Q: How can a binder grip a surface where acidic loops run alongside hydrophobic side chains?

A: It has to cover the nonpolar groups without stranding the carboxylates, which need polar partners once they lose their water. Here that surface belongs to an FeS cluster biogenesis domain-containing protein from Lactobacillales, and the binder is a nanobody. Every structure and every effect on binding described here is computed, not measured.

Q: The target sequence is: MDLHITPTAAARFPEGHDLYILTSNDGSNQFSSAAGCCMIGERFLITPIDEPLDPYNELVSSNQFTFFTSTYDQMFLTGHLILDVHPTSGTLILKNESGYLDTNLLLESSPQLKQTNA

The starting nanobody is: QVQLVESGGGVVQPGRSLRLSCAASGSISNIFSMGWYRQAPGKQRELVASIRASNGVTNYADSVKGRFTISRDNSKNTMYLQMNSLKPEDTAVYYCYAVAYELDYSGRERLRRYWGQGTQVTVSS

The predicted pose of the binder on its target:
Amino acid sequence: MDLHITPTAAARFPEGHDLYILTSNDGSNQFSSAAGCCMIGERFLITPIDEPLDPYNELVSSNQFTFFTSTYDQMFLTGHLILDVHPTSGTLILKNESGYLDTNLLLESSPQLKQTNA
Amino acid sequence: QVQLVESGGGVVQPGRSLRLSCAASGSISNIFSMGWYRQAPGKQRELVASIRASNGVTNYADSVKGRFTISRDNSKNTMYLQMNSLKPEDTAVYYCYAVAYELDYSGRERLRRYWGQGTQVTVSS
């Protein structure tokens, strides 16, 4: 599985970051809550990180930035991925050869930990 | 494989300094980052500081910013943690760690973490 980021989508990314996680938005991880589970759209999120984190040890080959994901997320992230901007809604969309994986992917401008110990 | 050996731990009074060292050996050309975690009794292991091998970018836990400095001597494959103004809450076992690239069986790149054995730092009067 690899990721191609279109120029329009790349423009949405925050400055000052070069490492990112691509993960499920389903409450199974430290970046999401169970409130996002089973939503139409908002199935995945991308968040910047400063240092690699467990369990995000799987490198996603991409044309920009360095992306990591988990073995869990690989169950849902398959094929040749494209991250683009929807021409009408302006949302980030994630798709592969079979169609849309997400019609409103969340891109965070900074790490937002939701399940971490404070 | 990467092997890590820590040194420099000990017992010191509050307000004093210690310098930890971590020597890396083995397959060190694939290291992505190195750093220090610590674990106090009854607590989870937490990141203290890290340094990226390719560009020297550092990251610090908020609890140590301004007091601790991480550095790396690339010619000796040794990383250092200078710990100033030590407090009793810094008491922990400090673990050197490294994150390195490797290829899995399918040829995909992934990260693997390597840990030292740990060195005790105790800050008490």

How are the trials set up?

A: Each makes one or two mutations in the template, meaning the best nanobody so far, and is compared with it. Numbering runs sequentially along each chain, without an antibody scheme.

Q: Give a verdict on R52H, in CDR2: tighter, looser, or the same predicted binding?

A: Much looser. The binder's R52 forms a salt bridge with target D18 and packs against target L19. Histidine is shorter and mostly neutral, so it probably cannot replace that charge pair. The variant has no reliable pose to confirm this, and the template keeps R52.

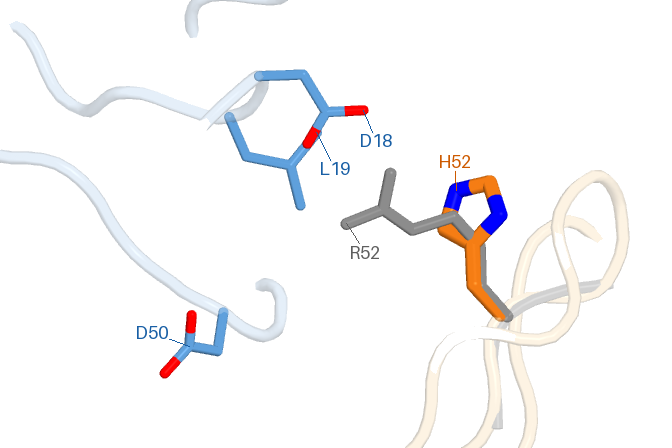
R52H is overlaid on the earlier design's pose near target D18, L19 and D50, with the old side chain gray, the new one orange and target residues blue. In every panel, a dashed line is a polar contact in that particular model; the description keeps to bonds found in a majority of the models.

Q: Is the Y101L variant, altered in CDR3, predicted to be the better binder?

A: Yes, and it becomes the template. The tyrosine only grazes target L59 and T66, whereas leucine packs against L59. The binder's F32 also gains contact with target T66, although its R113 loses a hydrogen bond to the target's P52 backbone and its packing on D54. A compact aliphatic side chain seems to fit this nonpolar patch better.

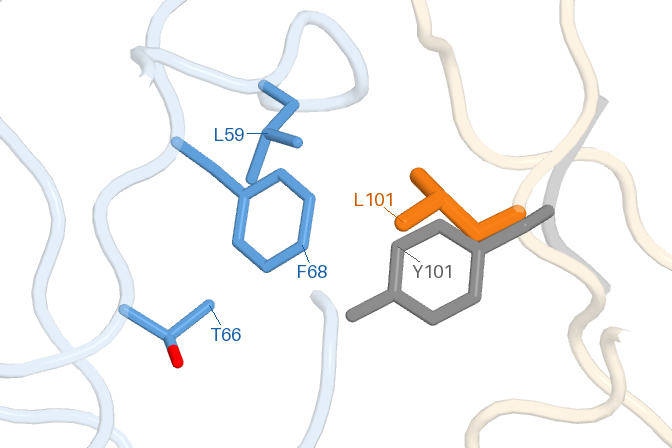
Y101L is shown with target L59, T66 and F68.

Q: Does S50D, in CDR2, push the predicted affinity up or down?

A: Sharply down, so it is dropped. The binder's S50 hydrogen-bonds to target E51. Aspartate would replace that donor with a negative charge facing another, with target D50 nearby. Repulsion is a likely cause, though no dependable pose emerges.

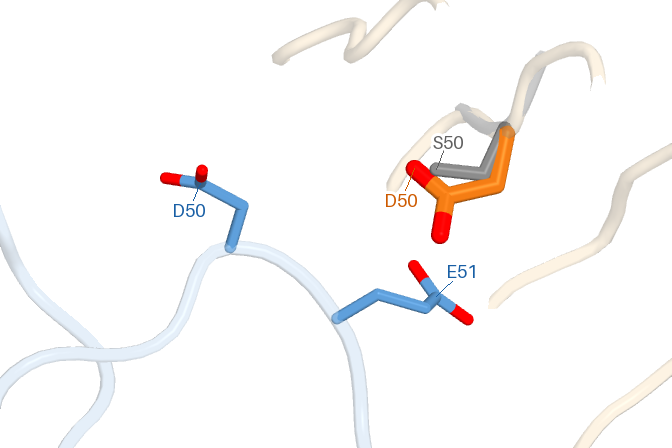
S50D is overlaid on the earlier design's pose beside target D50 and E51.

Q: True or false: S50K with L111F changes predicted binding very little.

A: False; it deteriorates severely, and neither mutation is kept. In the template, S50 bonds to target E51, while L111 in CDR3 nestles against target P52, N57 and F68. Lysine offers a complementary charge, but both replacements are bulkier and may not fit. With two mutations and no trustworthy pose, the blame cannot be assigned.

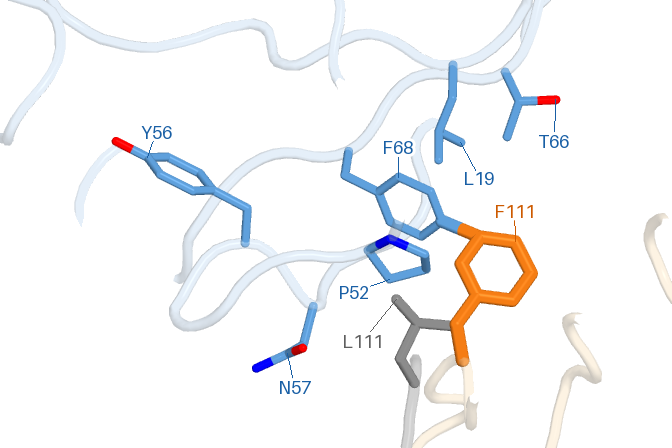
L111F is shown with target L19, P52, Y56, N57, T66 and F68.

Q: Would F32T with R108H be expected to raise or lower binding?

A: Lower it greatly, so the template stands. The binder's F32, in CDR1, spans target L19, P52, T66 and F68, while its R108, in CDR3, merely brushes target Q74. Threonine could cover little of what the ring covers, which makes it the likelier culprit. However, the pair is not separated, and its pose is unresolved.

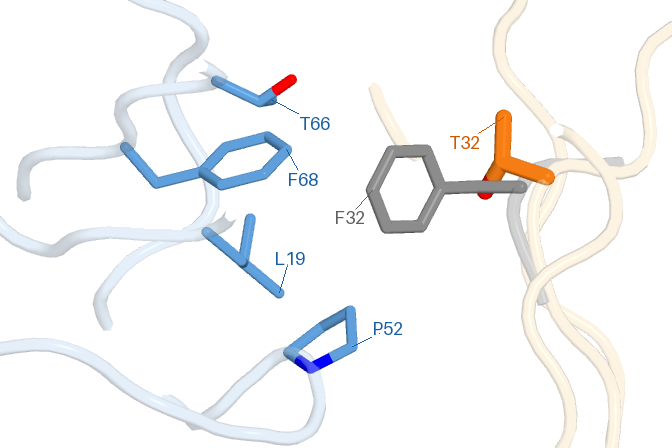
F32T is overlaid on the earlier design's pose among target L19, P52, T66 and F68.

Q: Where does E109L with L111I, both in CDR3, land relative to the template?

A: Below it in predicted binding, so both are discarded. Position 109 still packs on target L59, position 111 still meets target P52, N57 and F68, and both keep their backbone hydrogen bonds. The binder's L101 shifts from target L59 to F68. The fit may be subtly disturbed, but these contacts do not clearly explain the loss.

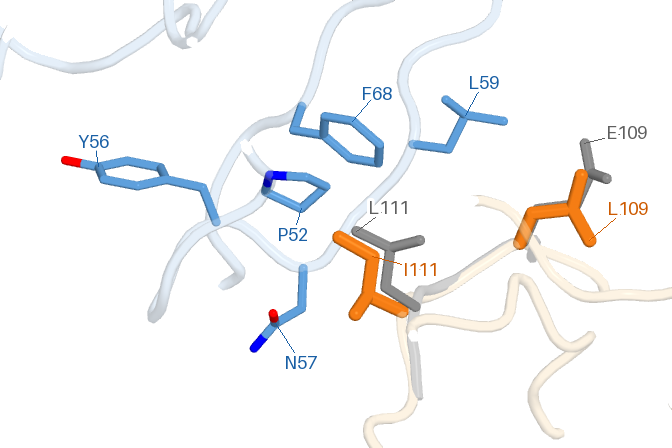
L111I and E109L are shown with target P52, Y56, N57, L59 and F68.

Q: What is the verdict on R110N with R113N, in CDR3: tighter, looser, or the same?

A: Far looser, by prediction, and the template is unchanged. The binder's R110 lies against target N57 and E58 and forms a salt bridge with E58. Its R113 pairs with target D54 and hydrogen-bonds to N57. Asparagines lack both the charge and the reach, which plausibly explains why no convincing pose is found, though each mutation's share is unknown.

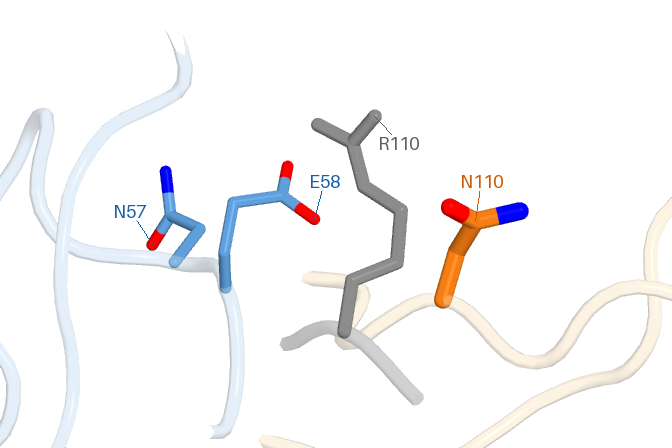
R110N is overlaid on the earlier design's pose next to target N57 and E58.

Q: Is F32W with N59G predicted to give the better binder?

A: No, a far worse one, and it is set aside. F32 sits among target L19, P52, T66 and F68, and the binder's N59, in CDR2, rests on target D50. Tryptophan may crowd the first site, while glycine removes the side chain at the second and could loosen the backbone. No clear pose is available to distinguish these possibilities.

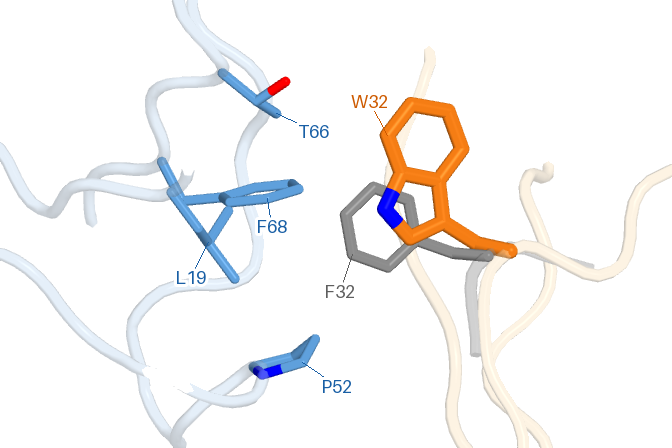
F32W is overlaid on the earlier design's pose amid target L19, P52, T66 and F68.

Q: Do V57K in CDR2 and E109K in CDR3 together move the expected affinity up or down?

A: Up, and both enter the template. The binder's V57 has no lasting contact, but lysine there forms a salt bridge with target D18 and a hydrogen bond to the backbone of G16. K109 keeps the glutamate's backbone bond and packing with target L59. The new contacts point to position 57, yet the charge reversal at 109 may also help near this acidic surface, so neither takes sole credit.

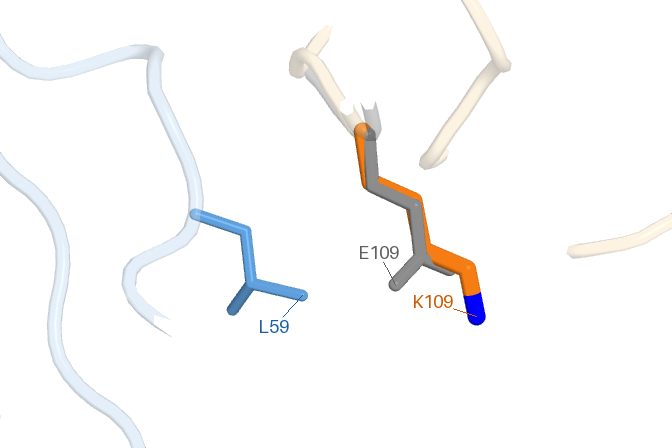
E109K is shown beside target L59.

Q: True or false: R113Q makes little difference to predicted binding.

A: False; it weakens, and arginine stays. The binder's R113 makes a salt bridge with target D54 and a hydrogen bond to target N57. The shorter, neutral glutamine loses both and only skims D54. Polarity alone appears insufficient here.

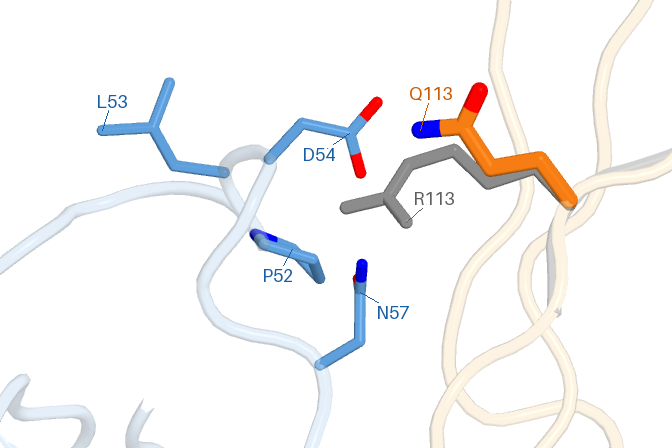
R113Q is shown with target P52, L53, D54 and N57.

Q: Should K57G with K109E be expected to raise or lower binding?

A: Lower it, most likely, so both lysines remain. Glycine gives up the bonds to target G16 and D18, and the binder's N55 also loses a hydrogen bond to D18. Glutamate at 109 retains the contacts with target L59 but brings back a negative charge. This supports the value of the lysine pair without separating its members.

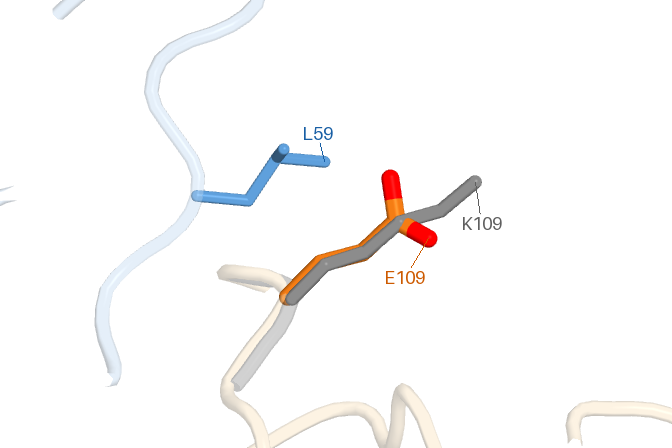
K109E is shown next to target L59.

Q: Where does V99N, in CDR3, fall against the template?

A: Above it in predicted binding, and it is carried forward. Valine packs on target P52, whereas asparagine hydrogen-bonds to target E51. The binder's S33 also regains a hydrogen bond to E51, and its S50 and Y97 pack against that glutamate. Surrounding the carboxylate with neutral donors seems to be worth more than the lost nonpolar contact.

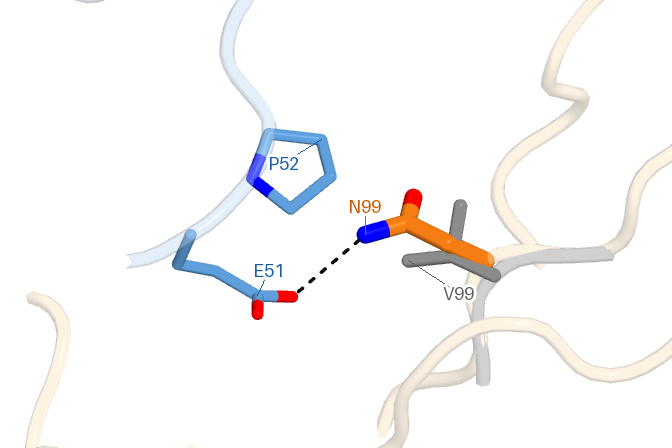
V99N is shown with target E51 and P52.

Q: Give a verdict on N99A with R113K: is predicted binding tighter, looser, or the same?

A: Looser, so neither is adopted. Alanine loses the bond to target E51 and finds no stable contact in its place. Lysine preserves the salt bridge with target D54 but lacks the hydrogen bond that R113 makes to the target's P52 backbone in this template. Either missing bond, or both, could account for the decline.

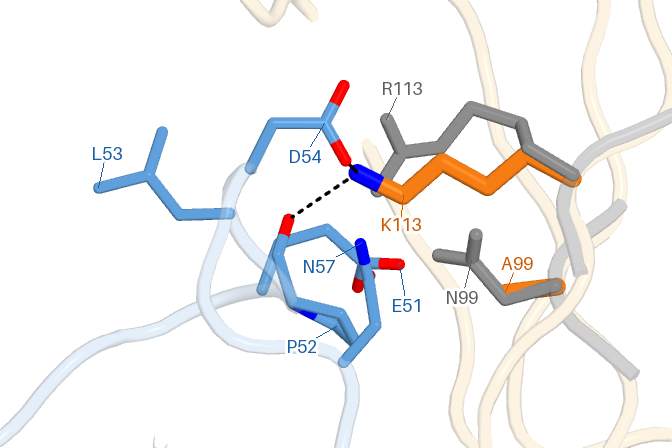
R113K and N99A are shown with target E51, P52, L53, D54 and N57.

Q: Is the F32M variant predicted to bind better?

A: No, worse, and phenylalanine is retained. Methionine still reaches target L19, P52 and F68 but loses T66. The binder's R52 gains a hydrogen bond to the target's D50 backbone, apparently not enough to compensate. A flat, rigid ring probably fills this site better than a flexible chain.

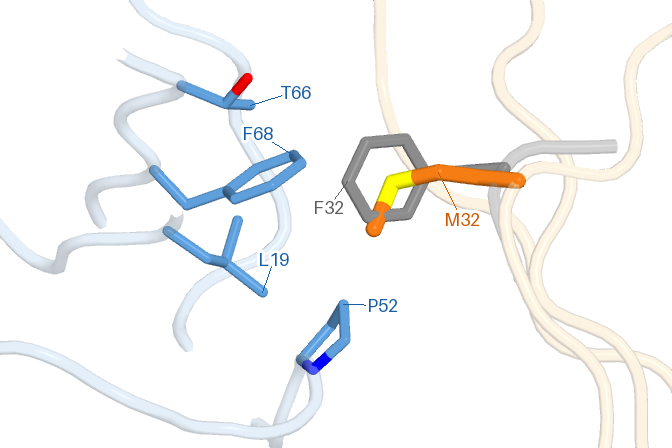
F32M is shown with target L19, P52, T66 and F68.

Q: In your opinion, does L111M send the modelled affinity up or down?

A: Down, so leucine stays. Methionine keeps the packing on target P52, N57 and F68 and the backbone bond to N57, and the binder's R113 even gains contact with target L53. The contacts therefore do not explain the result. Leucine's shape may simply fit more closely, consistent with the losses in the variants carrying phenylalanine or isoleucine here.

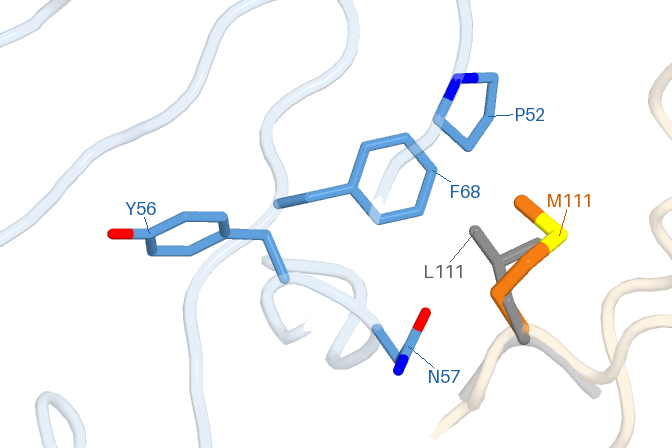
L111M is shown with target P52, Y56, N57 and F68.

Q: Which design is best overall?

A: The one carrying V57K, V99N, Y101L and E109K. It has a confidently modelled interface and is predicted to bind far better than the starting nanobody.

Its sequence is: QVQLVESGGGVVQPGRSLRLSCAASGSISNIFSMGWYRQAPGKQRELVASIRASNGKTNYADSVKGRFTISRDNSKNTMYLQMNSLKPEDTAVYYCYANALELDYSGRKRLRRYWGQGTQVTVSS

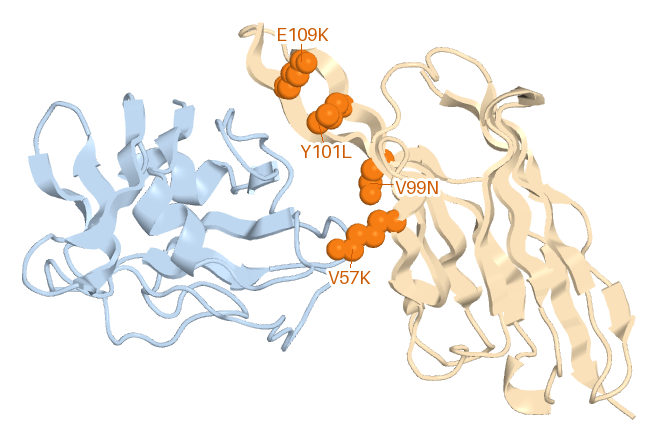
The final complex has the target in pale blue and the binder in pale orange, with side chains that differ from the start as orange spheres.

Q: What does this target want from a binder?

A: The predictions favor a well-fitted hydrophobic core of binder F32, L101 and L111, which together cover target L19, P52, L59, T66 and F68. Phenylalanine is preferred at 32 and leucine at the other two. Binder residues 109 and 111 also pair their backbones with target L59 and N57.

Around that core, they favor long, positive side chains: binder R52 and K57 at target D18, R110 at E58, and R113 at D54. K109 is favored too, though it is only tested alongside mutations at 57. Target E51 is best served by neutral hydrogen-bond donors, namely binder S33, S50, Y97 and N99.

The predictions argue against placing an acid beside target E51, trading the salt-bridging arginines for shorter neutral residues, or reshaping the side chains at binder positions 32 and 111, where even a similar hydrophobic residue lowers the expected affinity.